# A nanobody against the mRNA interferase MazF2

Target, bacterial MazF2: MTSKSFLIIQANEFNRSKINTVIVAVITSNLALASAPGNVHLGSRSSGLPKESVVNISQLITIDRRFLTERIRPIEPQKMKEVEAGIRLVLAL

Starting nanobody, numbered sequentially along the chain: QVQLQESGGGSVQAGGSLTLSCAASGYTFSTYAMGWFRQAPGKENEGVAAIDRSGGSATYADSVKGRFTISRDNAKDTVYLRMNSLKPEDTAIYYCASIPDPEKGVIYRHYWGQGTQVTVSS

Structure prediction before any mutation:
Amino acid sequence: MTSKSFLIIQANEFNRSKINTVIVAVITSNLALASAPGNVHLGSRSSGLPKESVVNISQLITIDRRFLTERIRPIEPQKMKEVEAGIRLVLAL
Amino acid sequence: QVQLQESGGGSVQAGGSLTLSCAASGYTFSTYAMGWFRQAPGKENEGVAAIDRSGGSATYADSVKGRFTISRDNAKDTVYLRMNSLKPEDTAIYYCASIPDPEKGVIYRHYWGQGTQVTVSS
């Protein structure tokens, strides 16, 4: 049994369209990445994931929406603000 | 919480047929689109077929169009994959999964169970 976890960063207007892809940030259990600029730590209880995790802002990827096979839960609003700030930092926006 | 059990795999000669089944429990099956996926040795997982929540619309990978048919029975919480004209290239572990709608700010996981092995010999 294998799994990968993702945070949807694509706007809902696109998510509700007929586009087949979705832009996500990769979530990793490699906690060494928590110290990288822009990355965001997620506790296991608040995220609903089995382990402490990191939203890796350097790994923004486009995937086929069909691979989003399990909805876990929304991240906390403050964590989403940190993610958005990290995206602005990493992309120089 | 979602439990998906694939079955119906086996060994068959090229040109043969198999029908896979996937029984779902632990959620409201009729509210989700469903898909079949496969992973051959040394290859990445690929989507094979998907069907909307009502069963009215289905999509297929180019490599299986015309040969495979996905269907669902919402009364039995089951999705099927009928595979005809099987080729050695179809050899893989086959998985089923729900396909929930994406939502910004939400965490998703790509999760699959044990799957069911399909082996097509030439």
């Amino acid at each position: 049994m294998t799994s990968k976890s993702f945070l949807i960063i694509q706007a809902n207007e696109f998510n509700r369209s007929k586009i087949n892809t979705v832009i996500v940030a990769v979530i990793t259990s490699n906690l060494a990445l928590a110290s990288a600029p822009g990355n965001v730590h997620l506790g296991s209880r608040s995220s609903g994931l089995p382990k402490e995790s990191v939203v890796n802002i350097s790994q923004l990827i486009t995937i086929d929406r069909r691979f989003l096979t399990e909805r876990i839960r929304p991240i906390e609003p403050q964590k989403m603000k940190e993610v958005e700030a990290g995206i602005r930092l990493v992309l120089a926006l | 919480q979602v439990q998906l059990q694939e079955s119906g795999g086996g060994s068959v000669q090229a040109g043969g047929s198999l029908t896979l089944s996937c029984a779902a429990s632990g959620y409201t099956f009729s509210t989700y689109a469903m898909g079949w996926f496969r992973q051959a040795p040394g290859k990445e997982n690929e989507g094979v077929a998907a069907i909307d929540r009502s069963g009215g619309s289905a999509t297929y990978a180019d490599s299986v169009k015309g040969r495979f048919t996905i269907s669902r029975d919402n009364a039995k919480d089951t999705v099927y994959l009928r595979m005809n004209s099987l080729k050695p290239e179809d050899t893989a572990i086959y998985y089923c999964a729900s396909i929930p709608d994406p939502e910004k700010g939400v965490i998703y996981r790509h999760y699959w169970g044990q799957g069911t092995q399909v082996t097509v010999s030439s």

All structures and binding changes described here are computational predictions, not experimental observations.

## The CDR3 loop along the target's strands

The first variant changed the binder's threonine 31 to serine and isoleucine 99 to tyrosine. Thr31 had no steady target contact, while Ile99 rested against the target's Arg66. The modelled interface deteriorated. Tyr99 still met Arg66, but contacts shifted at the binder's Pro100 and Pro102, so the larger ring may have displaced the loop.

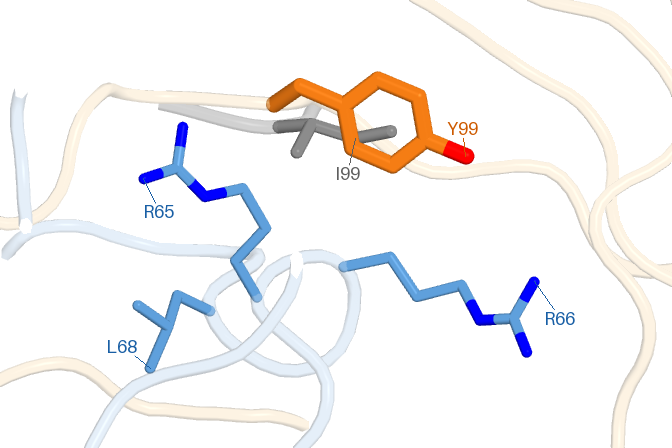
Isoleucine 99 to tyrosine near target Arg65, Arg66 and Leu68, with the old side chain gray, the new one orange and target residues blue. Each close-up shows one of several predicted models, with close polar atoms joined by dashes; the description keeps to bonds found in a majority of the models.

Next came valine 106 to threonine and tyrosine 111 to lysine. Val106 lay against the target's Arg71, Arg73 and Pro74 and hydrogen-bonded to Ile8, backbone to backbone; Tyr111 touched target Met1 and bonded to Thr69. The modelled interface was essentially unchanged, and the parent (the best design so far) stayed. Threonine, shaped much like valine, kept the same contacts, and losing the Met1 contact apparently cost little.

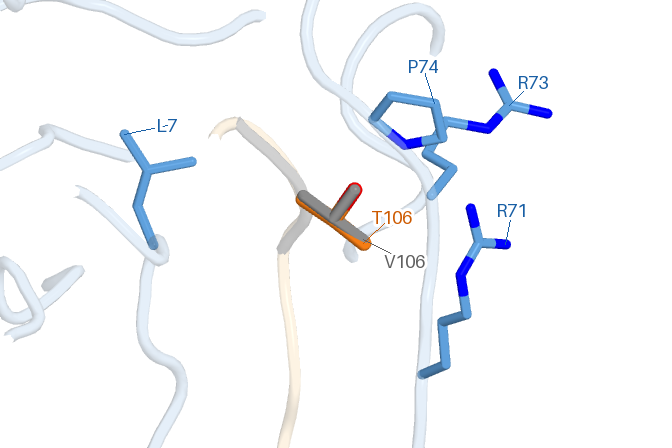
Valine 106 to threonine beside target Arg71, Arg73 and Pro74.

Valine 106 to tyrosine was then paired with histidine 110 to asparagine. His110 had hydrogen-bonded to the backbone of target Lys4 and Phe67 and leaned on Phe67. The modelled interface improved, making this variant the parent. Both new residues kept their predecessors' partners, and the binder's Trp112 reached target Thr69. A ring may cover the arginine and proline surface better than valine, but neither replacement was tested alone.

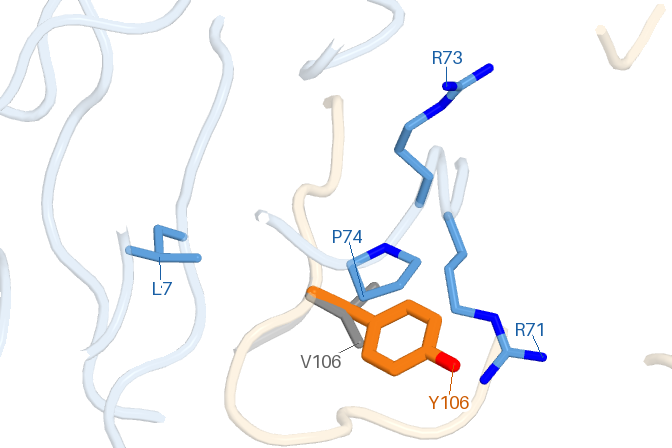
Valine 106 to tyrosine beside target Arg71, Arg73 and Pro74.

The following variant returned tyrosine 106 to valine and changed isoleucine 107 to valine. Ile107 sat in a mostly hydrophobic target pocket of Ile27, Ser47, Leu49, Ile72 and Ile75, with backbone bonds to Ile72 and Arg73. The modelled interface held level. Val107 lost Ser47 and Ile75 but kept the backbone bonds, which may matter more than filling the pocket completely.

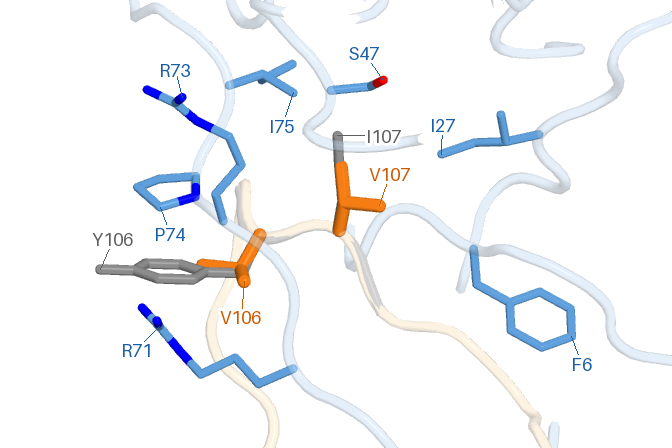
Isoleucine 107 to valine and tyrosine 106 to valine, with target Ile27, Ser47, Arg73 and Ile75.

Proline 102 to glutamate and tyrosine 106 to glutamate altered the residues lying on target Asn15 and Arg65, and on the Arg71–Pro74 stretch, respectively. The modelled interface deteriorated sharply, and no reliable binding arrangement emerged. Nearby arginines were evidently not enough to make these acids welcome; the loop may have missed proline's rigidity or tyrosine's nonpolar surface.

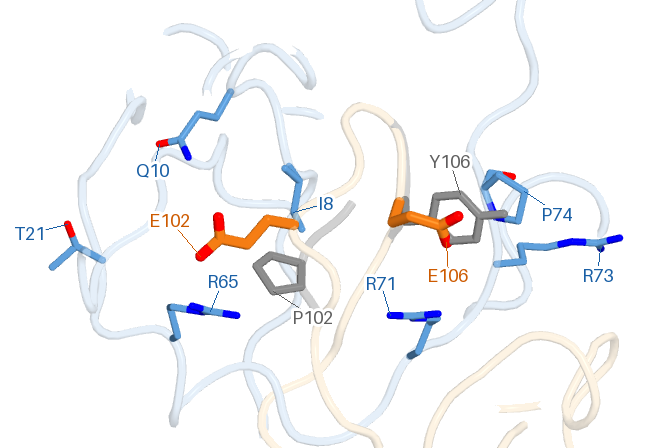
Tyrosine 106 to glutamate and proline 102 to glutamate, with target Arg65, Arg71 and Arg73.

Another variant combined tyrosine 106 to lysine with tyrosine 108 to arginine. Tyr108 paired its backbone with target Phe6 and lay across Ile8, Leu68 and Arg71. Again the modelled interface deteriorated severely, leaving the binder's placement uncertain. Positive charges in place of rings, close to the target's arginines, could have caused both repulsion and poorer packing.

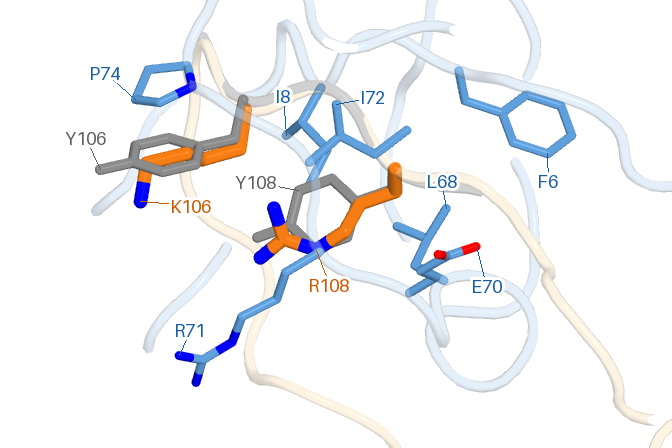
Tyrosine 108 to arginine and tyrosine 106 to lysine, with target Ile8, Leu68 and Arg71.

Serine 98 to tyrosine, tyrosine 106 to phenylalanine and isoleucine 107 to phenylalanine came together. Ser98 had hydrogen-bonded to the backbone of target Thr69; the other two occupied the arginine surface and the pocket. The modelled interface deteriorated. Tyr98 only grazed Thr69, and Phe106 kept its partners. Phe107 reached further, to target Leu7 and Leu42, while the binder's Lys104 lost its bond to Asn12. An oversized pocket residue may have shifted the loop.

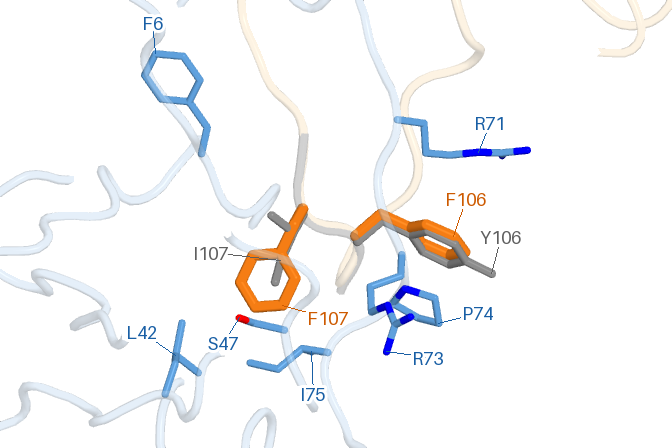
Isoleucine 107 to phenylalanine and tyrosine 106 to phenylalanine, with target Leu42, Ser47, Arg73 and Ile75.

Serine 98 to glycine and isoleucine 107 to proline revisited the Thr69 bond and the pocket. There was no appreciable change in the modelled interface. Gly98 lost the bond, and Pro107, lacking a backbone NH, lost the one to target Arg73. Proline still met the pocket's isoleucines, however, and new contacts from the binder's Tyr32 to target Glu70 and Arg71 may have compensated.

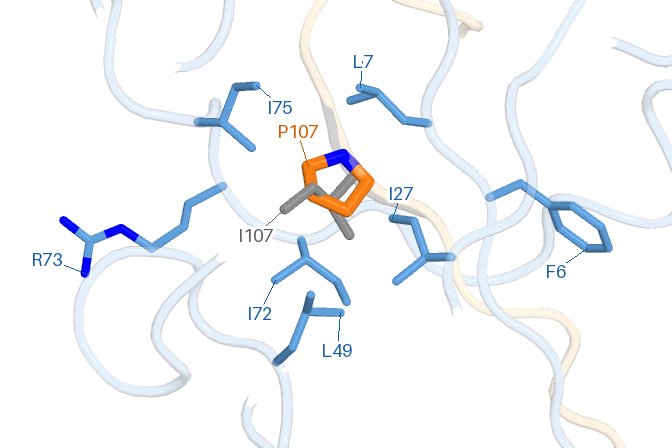
Isoleucine 107 to proline among target Ile27, Ile72, Arg73 and Ile75.

## Around the target's Leu68 to Arg71

One variant changed proline 100 to arginine, proline 102 to valine and arginine 109 to glutamine. Pro100 covered target Leu68 through Arg71, Pro102 touched Asn15 and Arg65, and Arg109 formed a salt bridge with Glu70. The modelled interface deteriorated greatly. Val102 gained contacts and Gln109 bonded to target Ser5, but the salt bridge disappeared and Arg100 left Leu68 and Arg71. Removing both prolines probably also loosened the loop.

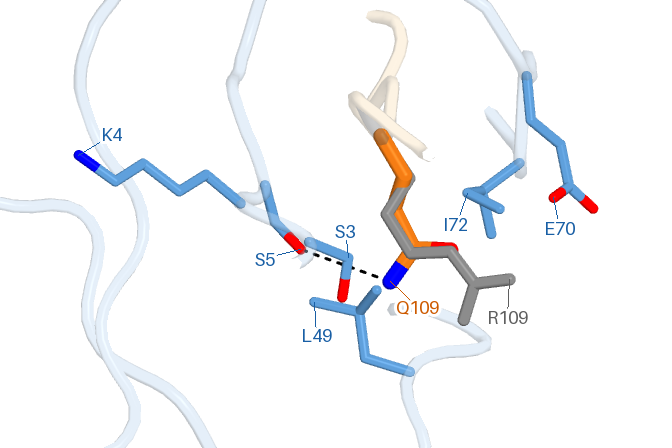
Arginine 109 to glutamine near target Ser5, Leu49, Glu70 and Ile72.

Serine 98 to threonine, tyrosine 108 to isoleucine and asparagine 110 to histidine affected the residues meeting target Thr69, the Ile8 and Leu68 patch, and Phe67, respectively. A large deterioration of the modelled interface followed. Thr98 and His110 preserved their contacts, and Ile108 lost only Glu70, so the contacts explain little. The missing aromatic ring and the restored histidine were both plausible causes.

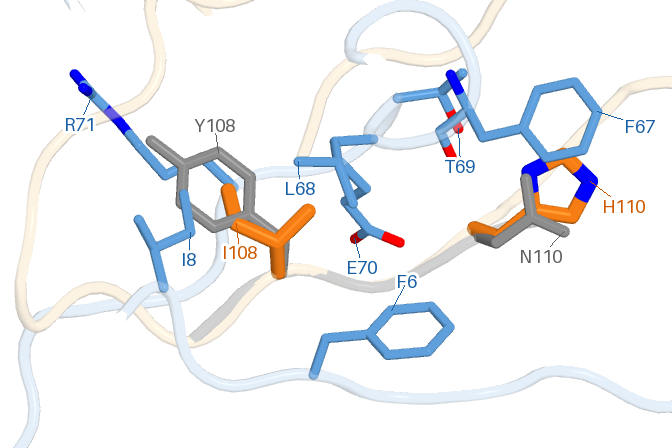
Tyrosine 108 to isoleucine and asparagine 110 to histidine, with target Ile8, Phe67, Leu68 and Glu70.

Glutamate 103 to leucine accompanied tyrosine 111 to asparagine. Glu103 had a salt bridge with target Arg71, and Tyr111 touched Met1 and Thr69. The modelled interface remained about the same. Leu103 simply rested on Arg71, while Asn111 hydrogen-bonded to target Ser3 and Glu70. Either the salt bridge was worth little or the new bonds offset its loss.

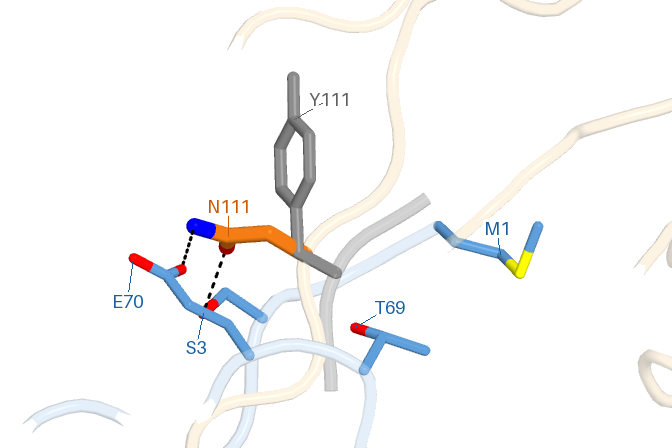
Tyrosine 111 to asparagine near target Met1, Ser3, Thr69 and Glu70.

## The loop tip and its flanks

Tyrosine 32 to arginine, glutamate 103 to serine and glycine 105 to isoleucine were tried together. Tyr32 had no steady contact, Glu103 paired with target Arg71, and Gly105 made backbone bonds to Ile8 and Ile75. The modelled interface deteriorated drastically, with no dependable complex predicted. Isoleucine, branched close to the backbone, may have suited this turn poorly, though the other replacements could have contributed.

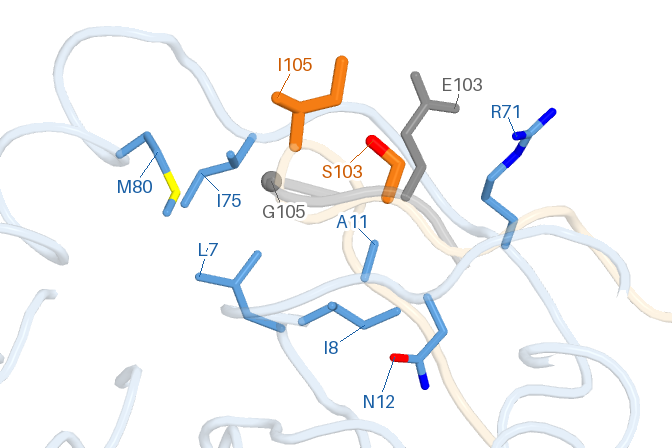
Glycine 105 to isoleucine and glutamate 103 to serine, with target Ile8, Arg71 and Ile75.

Serine 98 to valine and tyrosine 106 to tryptophan probed the Thr69 bond and the arginine surface once more. The modelled interface neither improved nor deteriorated noticeably. Val98 could not keep the bond, and Trp106 added target Ile72 while the binder's Ile107 lost Ile75. Position 106 seemed to have room for a larger ring, without clear benefit.

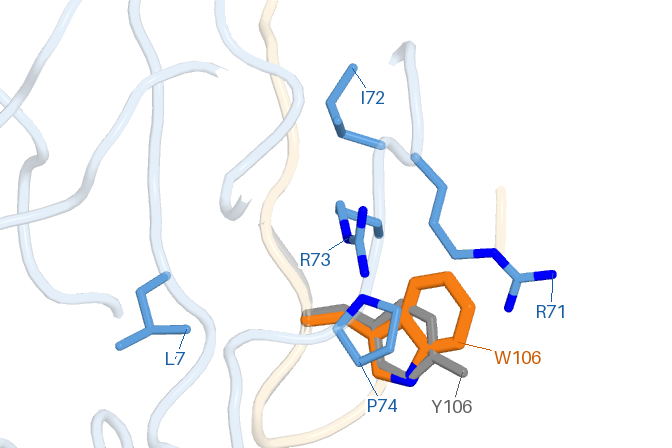
Tyrosine 106 to tryptophan against target Arg71, Ile72, Arg73 and Pro74.

Proline 100 to serine came with lysine 104 to arginine. Pro100 lay over target Leu68 through Arg71; Lys104 touched Ile9, Gln10 and Met80, bonded to Asn12 and formed a salt bridge with Glu84. The modelled interface deteriorated. Arg104 kept those contacts and added a bond to Ile9, whereas Ser100 made only a backbone bond to Leu68. Lost proline packing was the likelier cause.

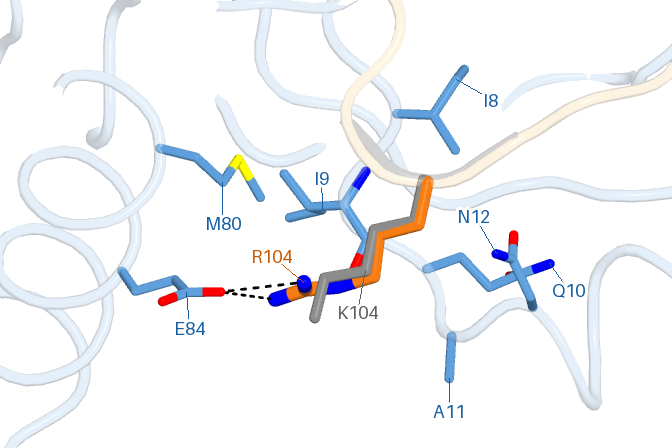
Lysine 104 to arginine near target Ile9, Asn12, Met80 and Glu84.

Serine 57 to threonine, at a CDR2 position with no steady contact, joined asparagine 110 to serine, at the residue meeting target Lys4 and Phe67. The modelled interface improved, and this variant became the parent. Ser110 retained the hydrogen bonds but no longer leaned on Phe67, which the binder's framework Phe37 now touched. A smaller side chain may have let the framework settle closer, although Thr57 could not be excluded as a contributor.

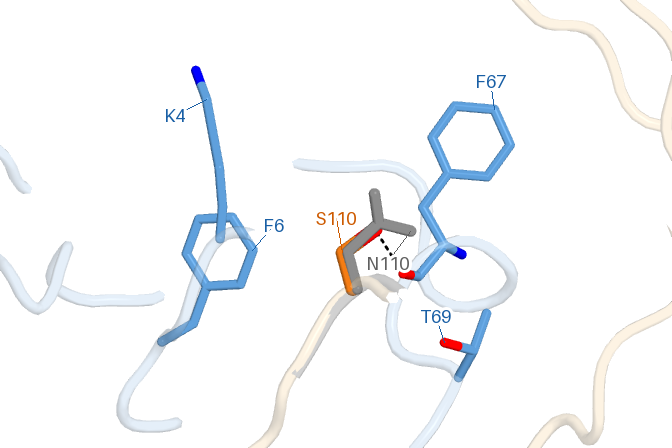
Asparagine 110 to serine beside target Lys4 and Phe67.

The next variant carried lysine 104 to arginine, tyrosine 106 to valine and serine 110 to histidine, at the residues facing target Glu84, the arginine surface and Phe67. The modelled interface deteriorated markedly. Contacts hardly explain it: all were kept, Arg104 added its bond to target Ile9, and His110 leaned on Phe67. Reversing the replacements at 106 and 110, both part of earlier gains, probably contributed.

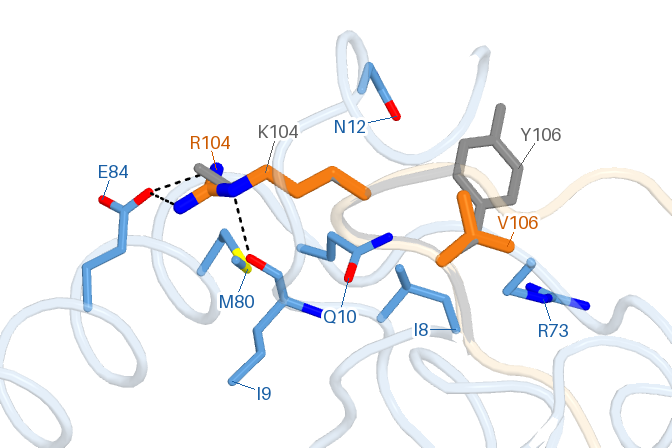
Lysine 104 to arginine and tyrosine 106 to valine, with target Ile9, Arg73 and Glu84.

Glycine 105 to tyrosine and tyrosine 108 to lysine changed the residue bonded to target Ile8 and Ile75 and the ring lying over Ile8 and Leu68. The modelled interface deteriorated heavily, and the binder could not be placed with confidence. Lysine was probably a poor match for a nonpolar patch beside target Arg71, and Tyr105 may have crowded the turn.

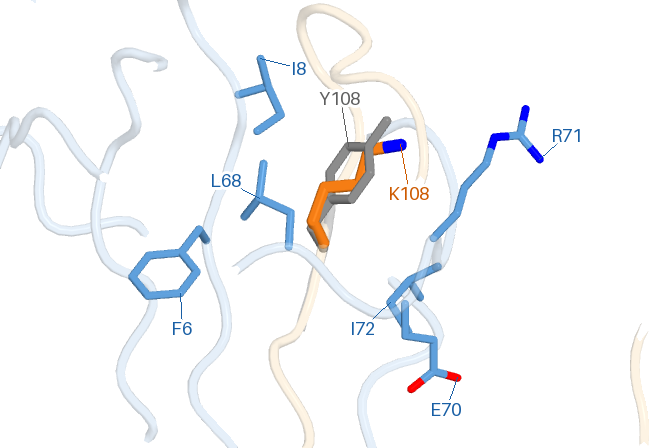
Tyrosine 108 to lysine near target Ile8, Leu68 and Arg71.

Serine 98 to asparagine, lysine 104 to glutamate and glycine 105 to arginine involved the Thr69 bond, the salt bridge to target Glu84, and the backbone bonds to Ile8 and Ile75. The modelled interface improved, and all three were carried forward. Arg105 kept glycine's bonds, lay along target Met80 and took over the Glu84 salt bridge. Glu104 met Ala11 and bonded to Asn12, despite the like charge of target Glu13 nearby. The binder's Glu103 switched from Arg71 to Arg16 and Asn12, while Asn98 made only faint contact. The rearranged charges probably acted together, since arginine's flexible chain could reach the acid that position 104 had released.

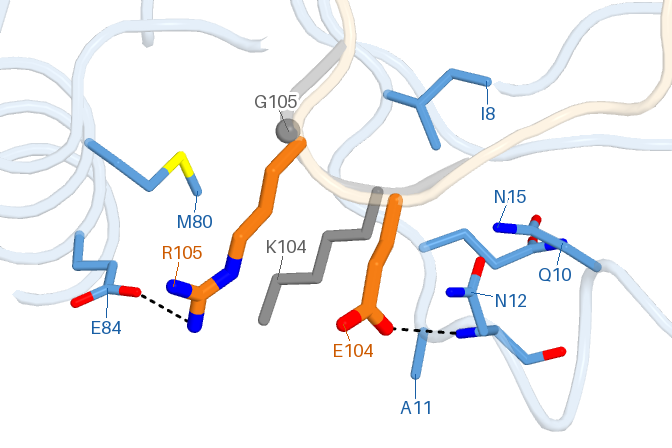
Lysine 104 to glutamate and glycine 105 to arginine, with target Ala11, Asn12, Met80 and Glu84.

## What the target asks of a binder

That variant was the best overall, with a confidently modelled interface greatly improved over the start. It carried Thr57, Asn98, Glu104, Arg105, Tyr106 and Ser110.

Final sequence: QVQLQESGGGSVQAGGSLTLSCAASGYTFSTYAMGWFRQAPGKENEGVAAIDRSGGTATYADSVKGRFTISRDNAKDTVYLRMNSLKPEDTAIYYCANIPDPEERYIYRSYWGQGTQVTVSS

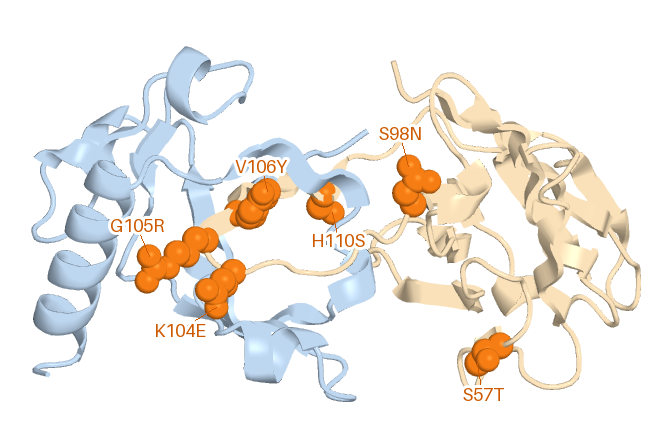
The final complex, with the target pale blue, the binder pale orange and side chains that differ from the start as orange spheres.

The predictions favored a CDR3 whose residues 105 to 110 bonded to the target's backbone. Along this stretch they favored tyrosine at 108 over target Ile8 and Leu68, a compact nonpolar residue at 107 in the pocket, an uncharged residue at 106, arginine at 109 facing Glu70, and a small polar residue at 110 beside Phe67. At the tip, the preferred design offered a positive charge to target Glu84 and an acid to Arg16, with prolines retained at 100 and 102. Binder positions 98 and 111 were comparatively tolerant.

The predictions disfavored variants that removed Tyr108 or either proline, charged position 106, put an aromatic ring at 99 or 107, placed isoleucine or tyrosine at 105, or restored histidine at 110. Because replacements always came in groups, these preferences remain inferences.